# Designing a minibinder against a NadR/Ttd14 AAA domain protein

The target is a NadR/Ttd14 AAA domain-containing protein from Bacteroidota.

Target sequence: MLWFLCYKRLNYPKKHIITGAPGTGKTTLIEALKAEGYPCMPEVSRQVIILEQQSGSTGTPWQDIVRFADLVFHGFLGGVAAYPEALFTDRSPIDLIAYLYLEGKPIFKELDQYPYSEKFRKRVFFAPTWESIYHPDEQRQQDFAYCLELEGALVNVYTERSFELVYLPKEPVAQRVTFVKRHLENGTNH

Starting binder: DDDDDDESEELRRQLIELLESMKANGDYSEAILKVIEDEIESLEKGTANKTYARRLLRWLKIFFQ

A model of the two together, with the target as the first chain:
């Protein structure tokens, strides 16, 4: 049984977080990395939302953001255990801290005290808001302002926890993939 | 009055765009799609809670777009 050798690990590799505001091409980048064979952890937040709606439960972020954050945090812990070889995660529990902050909700102790630096690489790939992709008319100005507010909160919570944001270039997905690969292969990237 | 009609129409338009994108890009359960469809109908009929509609749209865009 060769699978015994695949499970005999002393340490799991630290994972690179890929995050950013909505509409920034993050999902396209994750799918492109998967297509090139990079192991990625499954997206947790969408799974939680789908399951809560299917079961008639109220743990969606528009219904109960604190319950949603709790479910996603624990779903993420399960994902780390199930996918120890994953190199990338689509967002992280640190994003939940930003959501709770913006909603004026308390950061529960387990979320606050989790050892993020032991599980994640210091460099985080951040998809910035991209003006050419997102140019709302006046009627959509409030949605754009919220995206900027979310982006700012994400930047703050990551930098306050000593993570280094590596901003993805405002280029098509192929160039973004090349950028990510280069930063994985060179341990001196900033 | 006119601002309310404009906001409802904009929210409805964006929810329709999101619904079409989700149908094209995934095999999502009928339960999540129905939540969006029901909100589109409520906006069209003028019975929607706009605070709920704004929150629904914002969070769905974060995770499904």
């Amino acid at each position: 049984m060769l699978w015994f050798l695949c499970y005999k690990r002393l340490n799991y590799p630290k994972k690179h977080i890929i995050t950013g505001a909505p509409g920034t091409g993050k999902t396209t980048l994750i799918e492109a990395l998967k297509a090139e064979g990079y192991p990625c952890m499954p997206e947790v937040s969408r799974q939680v939302i789908i399951l809560e709606q299917q079961s008639g439960s109220t743990g969606t972020p528009w219904q109960d953001i604190v319950r949603f954050a709790d479910l996603v945090f624990h779903g993420f812990l399960g994902g780390v255990a199930a996918y120890p070889e994953a190199l990338f995660t689509d967002r992280s529990p640190i994003d939940l801290i930003a959501y709770l902050y913006l909603e004026g909700k308390p950061i529960f102790k387990e979320l606050d005290q989790y050892p993020y630096s032991e599980k994640f690489r210091k460099r985080v790939f951040f998809a910035p808001t991209w003006e050419s992709i997102y140019h709302p008319d006046e009627q959509r100005q409030q949605d754009f302002a919220y995206c900027l507010e979310l982006e700012g909160a994400l930047v703050n919570v990551y930098t306050e926890r000593s993570f280094e944001l590596v901003y993805l270039p405002k280029e098509p997905v192929a160039q973004r993939v090349t950028f990510v690969k280069r930063h994985l292969e060179n341990g001196t990237n900033h | 009055d006119d601002d309310d009609d404009d906001e409802s129409e904009e929210l409805r338009r964006q929810l329709i765009e999101l619904l079409e994108s989700m149908k094209a890009n995934g095999d999502y359960s009928e339960a999540i799609l129905k939540v969006i469809e029901d909100e589109i109908e409520s906006l069209e009929k003028g019975t929607a809670n706009k605070t709920y509609a704004r929150r629904l749209l914002r969070w769905l865009k974060i995770f499904f777009q």

Every structure and effect on binding described here comes from computation, not from an experiment.

## The end of the binder's third helix

What does I62K do near the end of helix 3? Computed binding goes down sharply. Binder Ile62 rests against target Pro22 and Leu150. Lysine keeps both, reaches target Tyr99 and hydrogen-bonds to target Tyr146. The cost of placing a charge in this largely nonpolar patch probably outweighs the added contacts.

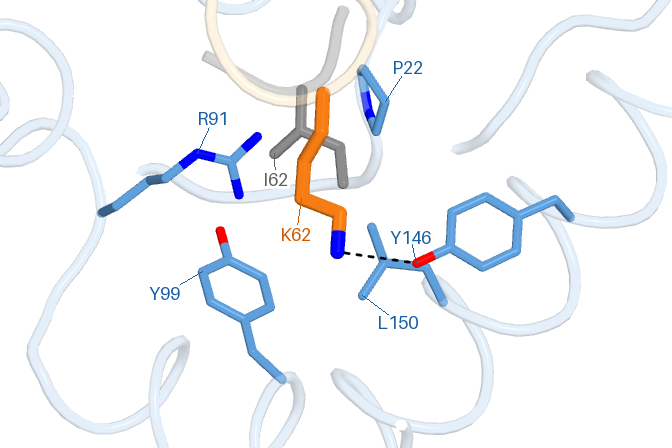
I62K, with the old side chain in gray, the new one in orange, and target Pro22, Arg91, Tyr99, Tyr146 and Leu150 in blue. Each close-up shows one of several predicted models, with close polar atoms joined by dashes; the discussion ignores those that don't recur across predictions.

How does F64V fare, two residues along? It is expected to reduce affinity. Binder Phe64 lies across target Arg46, Ile49 and Ile50, whereas valine only grazes Arg46. Valine is hydrophobic too, but seems too short to cover this surface.

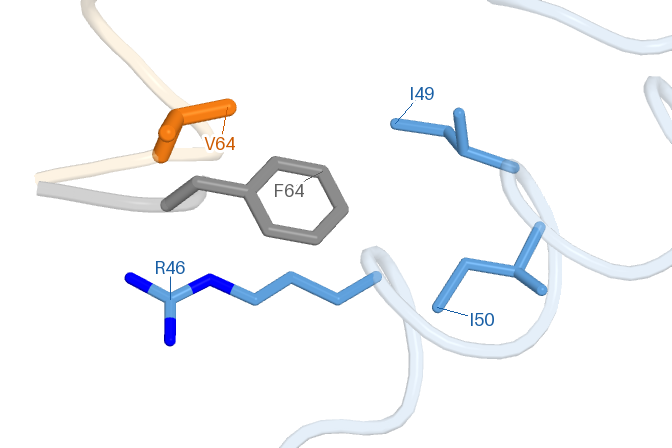
F64V beside target Arg46, Ile49 and Ile50.

What follows when K61E reverses a charge on the same helix? Computed binding drops steeply. Binder Lys61 lightly touches target Pro22 and Asp143. The variant cannot be placed reliably on the target, so repulsion between glutamate and Asp143 is only a plausible explanation.

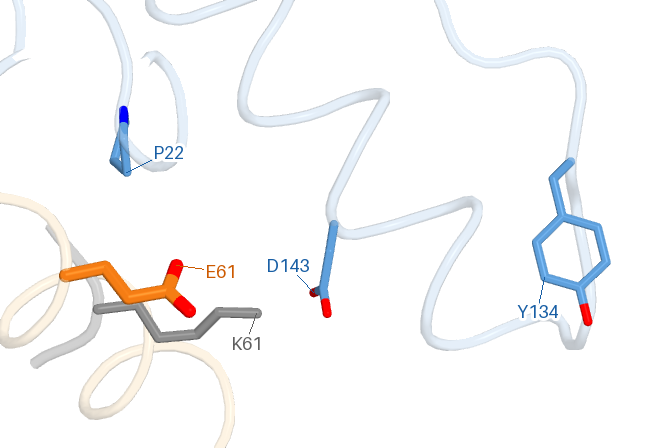
K61E with target Pro22, Tyr134 and Asp143.

What about L56D, in the middle of helix 3? A large loss of affinity is expected. Binder Leu56 sits against target Trp62, and the variant has no dependable binding pose. A short, charged side chain is presumably a poor partner for that aromatic ring. The starting design remains the running best.

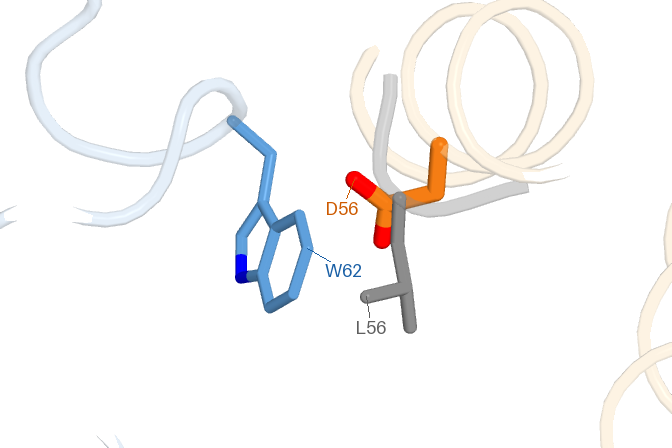
L56D near target Trp62, with the variant laid onto the earlier design's pose.

## The first and second helices

How does Q14M on helix 1 affect the design? Computed binding goes up, and this variant becomes the running best. Binder Gln14 contacts target Arg140 and hydrogen-bonds to target Asp143. Methionine gives up that bond and lies against target Gln139 and Asp143, perhaps because its flexible chain fits their carbon portions.

Elsewhere, binder Tyr28, Ser29 and Ile32 lose contacts, and binder Arg58 gains a salt bridge to target Glu103. That bridge also appears with I62K and F64V, so it is no sure sign of improvement.

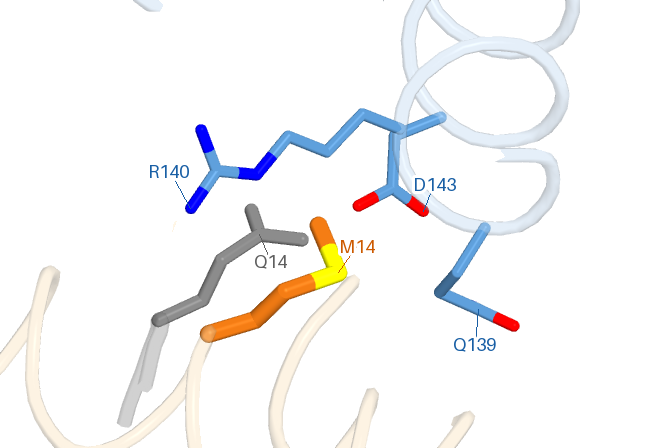
Q14M among target Gln139, Arg140 and Asp143.

With Met14 carried forward, what does E10S do one turn earlier? Computed binding stays about level. Serine keeps binder Glu10's contact with target Gln139 and adds a hydrogen bond to target Asp137. The salt bridge from binder Arg58 to target Glu103 disappears, however, and the changes may offset each other. Glu10 stays.

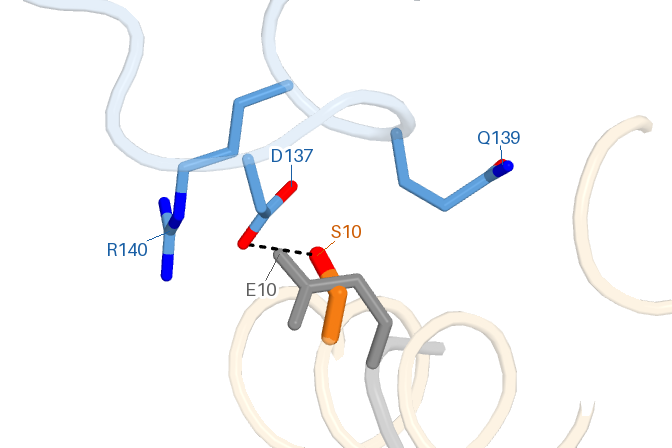
E10S with target Asp137, Gln139 and Arg140.

Does A31K on helix 2 make a difference? Expected affinity hardly moves, and the substitution is not kept. Binder Ala31 just brushes target Gln54, while lysine lies along target Gln53 and Gln54. Helix 3 gains some contacts, but helix 1 loses its packing against target Gln139, which suggests an even trade.

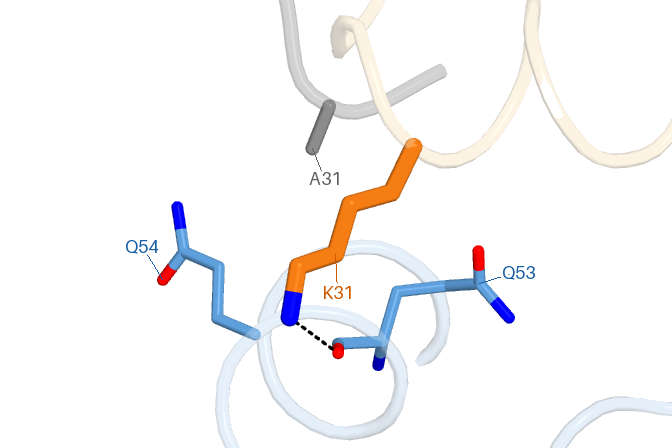
A31K next to target Gln53 and Gln54.

## The third helix near target Asp143

What happens with L57H, midway along helix 3? Computed binding goes far down. Binder Leu57 has no consistent target contact, and histidine only skims target Asp143. Binder Arg55 also loses its hydrogen bond to the backbone of target Pro61. These small changes hardly explain the result, so leucine may be supporting the binder's own fold.

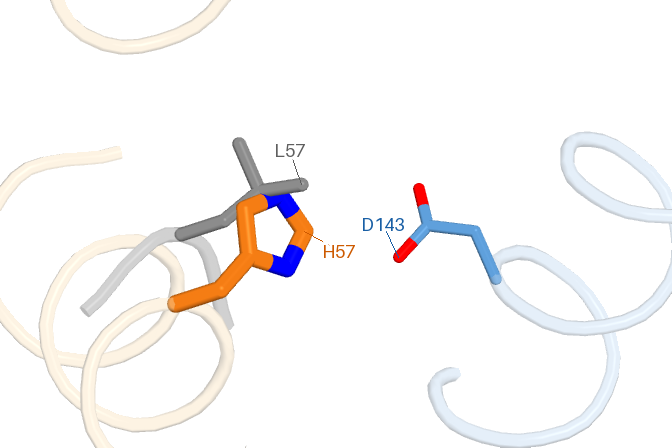
L57H near target Asp143.

And L57K at the same position? It too is expected to reduce affinity greatly. With lysine replacing leucine, no trustworthy pose emerges. Both polar replacements fare badly, which fits a structural role for binder Leu57 without proving one.

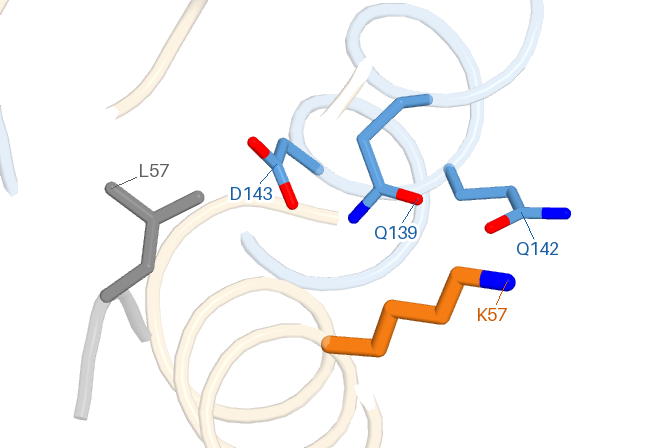
L57K laid onto the earlier design's pose, with target Gln139, Gln142 and Asp143.

What does K61D do one turn further on? Computed binding falls heavily. In the running best, binder Lys61 forms a salt bridge with target Asp143. Aspartate loses it and makes only glancing contact with target Pro22 and Tyr134, while binder Arg55 loses its hydrogen bonds to the target backbone. Together with K61E, this suggests that a negative charge is unwelcome beside Asp143.

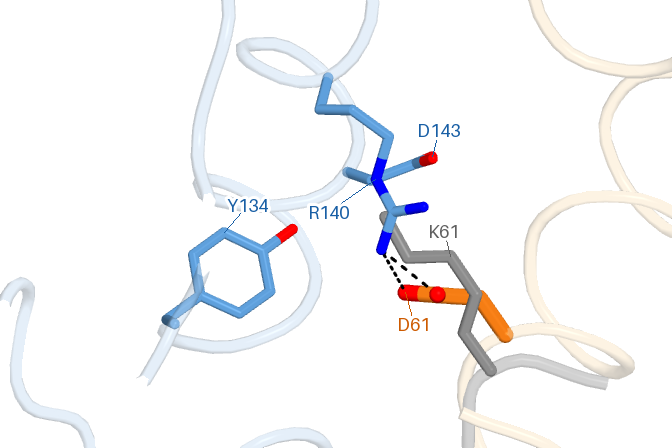
K61D with target Tyr134, Arg140 and Asp143.

## Hydrophobic positions in and beside the interface

How does W59Y, an exchange of aromatic rings on helix 3, turn out? Computed binding is essentially unchanged. Binder Trp59 nestles among target Pro61, Trp62, Ile65, Tyr99 and Glu103. Tyrosine keeps all but Trp62 and adds a hydrogen bond to Glu103, though binder Arg55 loses its bonds to the target backbone. Either ring appears to serve, and Trp59 is retained.

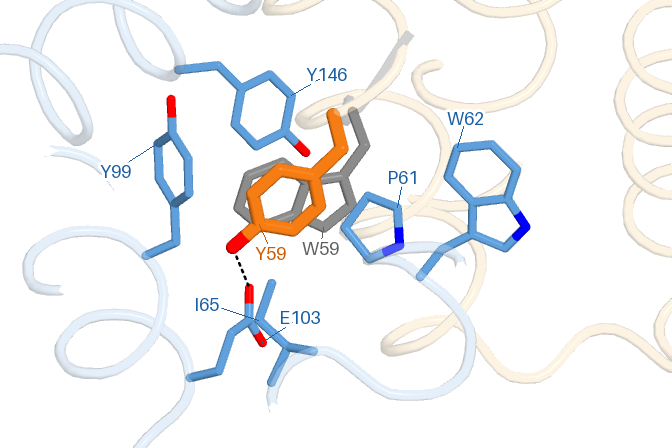
W59Y among target Pro61, Trp62, Ile65, Tyr99, Glu103 and Tyr146.

What comes of L11A on helix 1? This substitution is expected to reduce affinity. Neither binder Leu11 nor the alanine touches the target consistently here, so direct contacts offer no explanation. Neighboring binder Glu10 does lose its contact with target Gln139, and the larger leucine may help hold helix 1 in position.

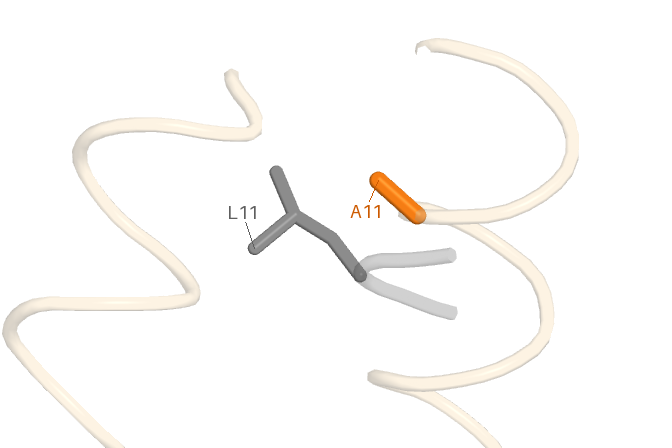
L11A, with the old binder laid onto the new pose and no target residue close enough to draw.

Back at the end of helix 3, what is the effect of F64E? Computed binding goes down by a wide margin. Glutamate abandons the ring's packing against target Ile49 and Ile50 and merely brushes target Pro22, Gly23, Thr27 and Arg46, forming no salt bridge with the arginine. Binder Tyr52, Arg55 and Phe63 also lose hydrogen bonds. As with F64V, the likely lesson is that this surface needs a large nonpolar partner.

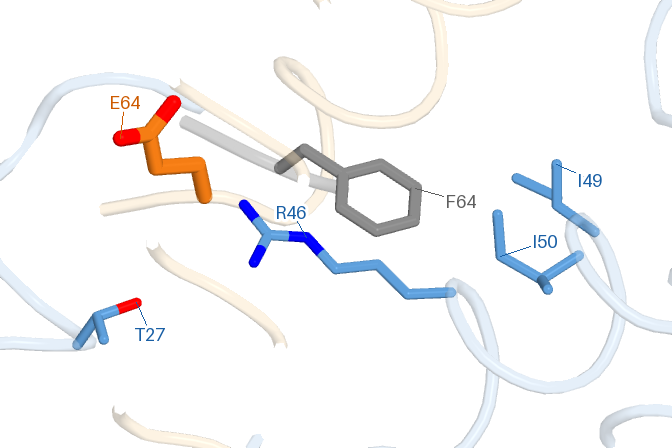
F64E beside target Thr27, Arg46, Ile49 and Ile50.

## The polar edge at target Asp143 and Gln139

What if K61Q makes this helix 3 position neutral? Expected affinity remains about the same. Glutamine only grazes target Pro22 and Asp143, and the salt bridge to Asp143 is gone, as is the one from binder Arg58 to target Glu103. The bridge to Asp143 thus seems dispensable, and the acidic variants probably suffer from the negative charge they introduce.

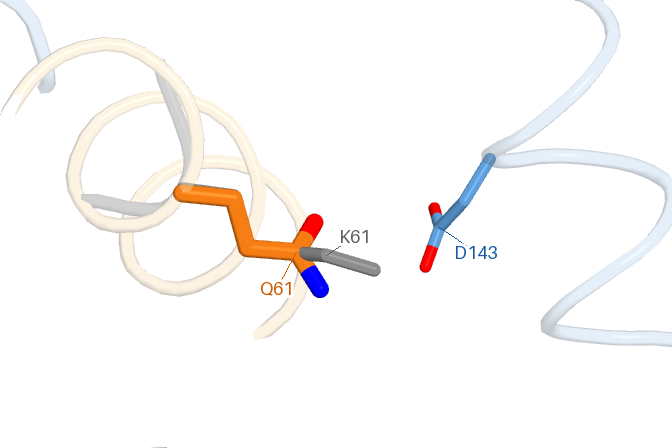
K61Q near target Asp143.

How does K61R compare with the running best? Computed binding again holds steady. Arginine forms the same salt bridge with target Asp143 as lysine, with no contact changes elsewhere. The two basic side chains look interchangeable here, and binder Lys61 stays.

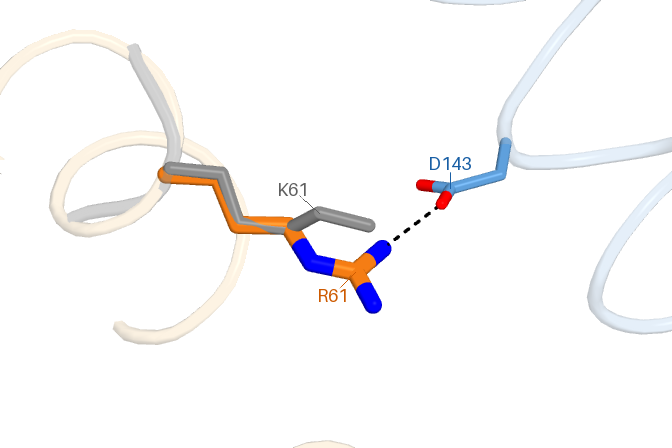
K61R alongside target Asp143.

What does E7T do near the start of helix 1? It is expected to enhance affinity, and it joins Q14M in the running best. Binder Glu7 has no lasting target contact, whereas threonine settles against target Gln139. Binder Arg54 also gains a hydrogen bond to that glutamine. A compact, neutral side chain may let helices 1 and 3 engage it together.

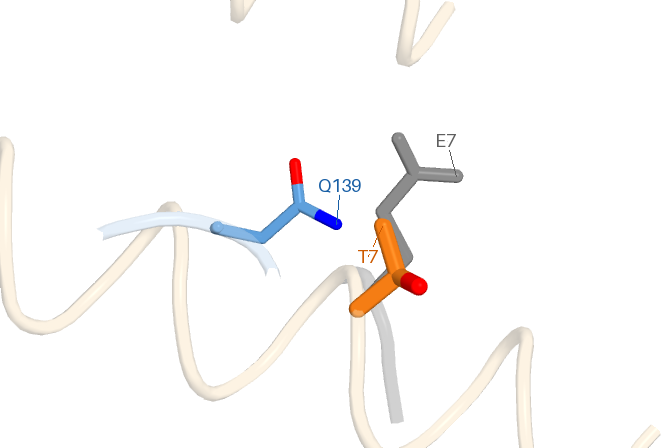
E7T next to target Gln139.

## The whole interface

The best design overall is E7T+Q14M, whose computed binding is higher than the starting design's and whose interface is confidently predicted.

Final binder: DDDDDDTSEELRRMLIELLESMKANGDYSEAILKVIEDEIESLEKGTANKTYARRLLRWLKIFFQ

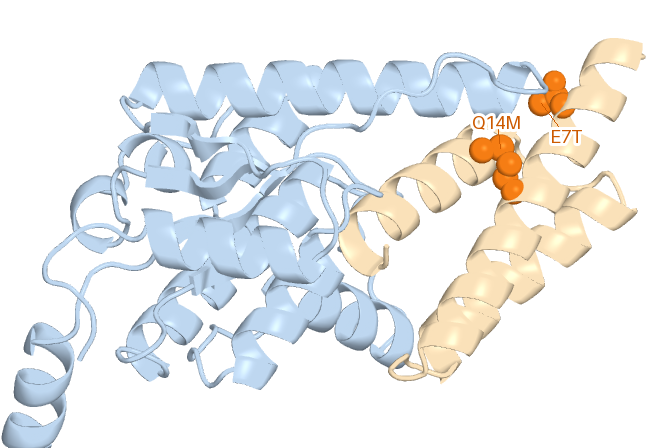
The final complex, with the target in pale blue, the binder in pale orange and the side chains changed by E7T+Q14M as orange spheres.

## What this target wants from a binder

The predictions favor a hydrophobic face on helix 3. Binder Leu56 covers target Trp62, binder Ile62 meets target Pro22 and Leu150, and binder Phe64 spans target Arg46, Ile49 and Ile50. Binder position 59 accepts either tryptophan or tyrosine. Binder Tyr52, Arg55 and Leu60 also gather around target Trp62, and binder Phe63 reaches target Phe68 and Tyr99, although no trial tests these positions.

Along the polar edge, the predictions favor the uncharged threonine and methionine at binder positions 7 and 14, both against target Gln139. Binder position 61 can be lysine, arginine or glutamine. Leucine is preferred at binder positions 11 and 57, possibly to support the fold, and Leu11 also touches target Gln139 in the final design.

The predictions argue against charges on the binder's hydrophobic face, an acid at position 61, polar replacements for Leu57, and smaller side chains at positions 11 and 64. Added contacts alone do not guarantee higher computed binding, so check both how a side chain suits its surroundings and what the rest of the interface gives up.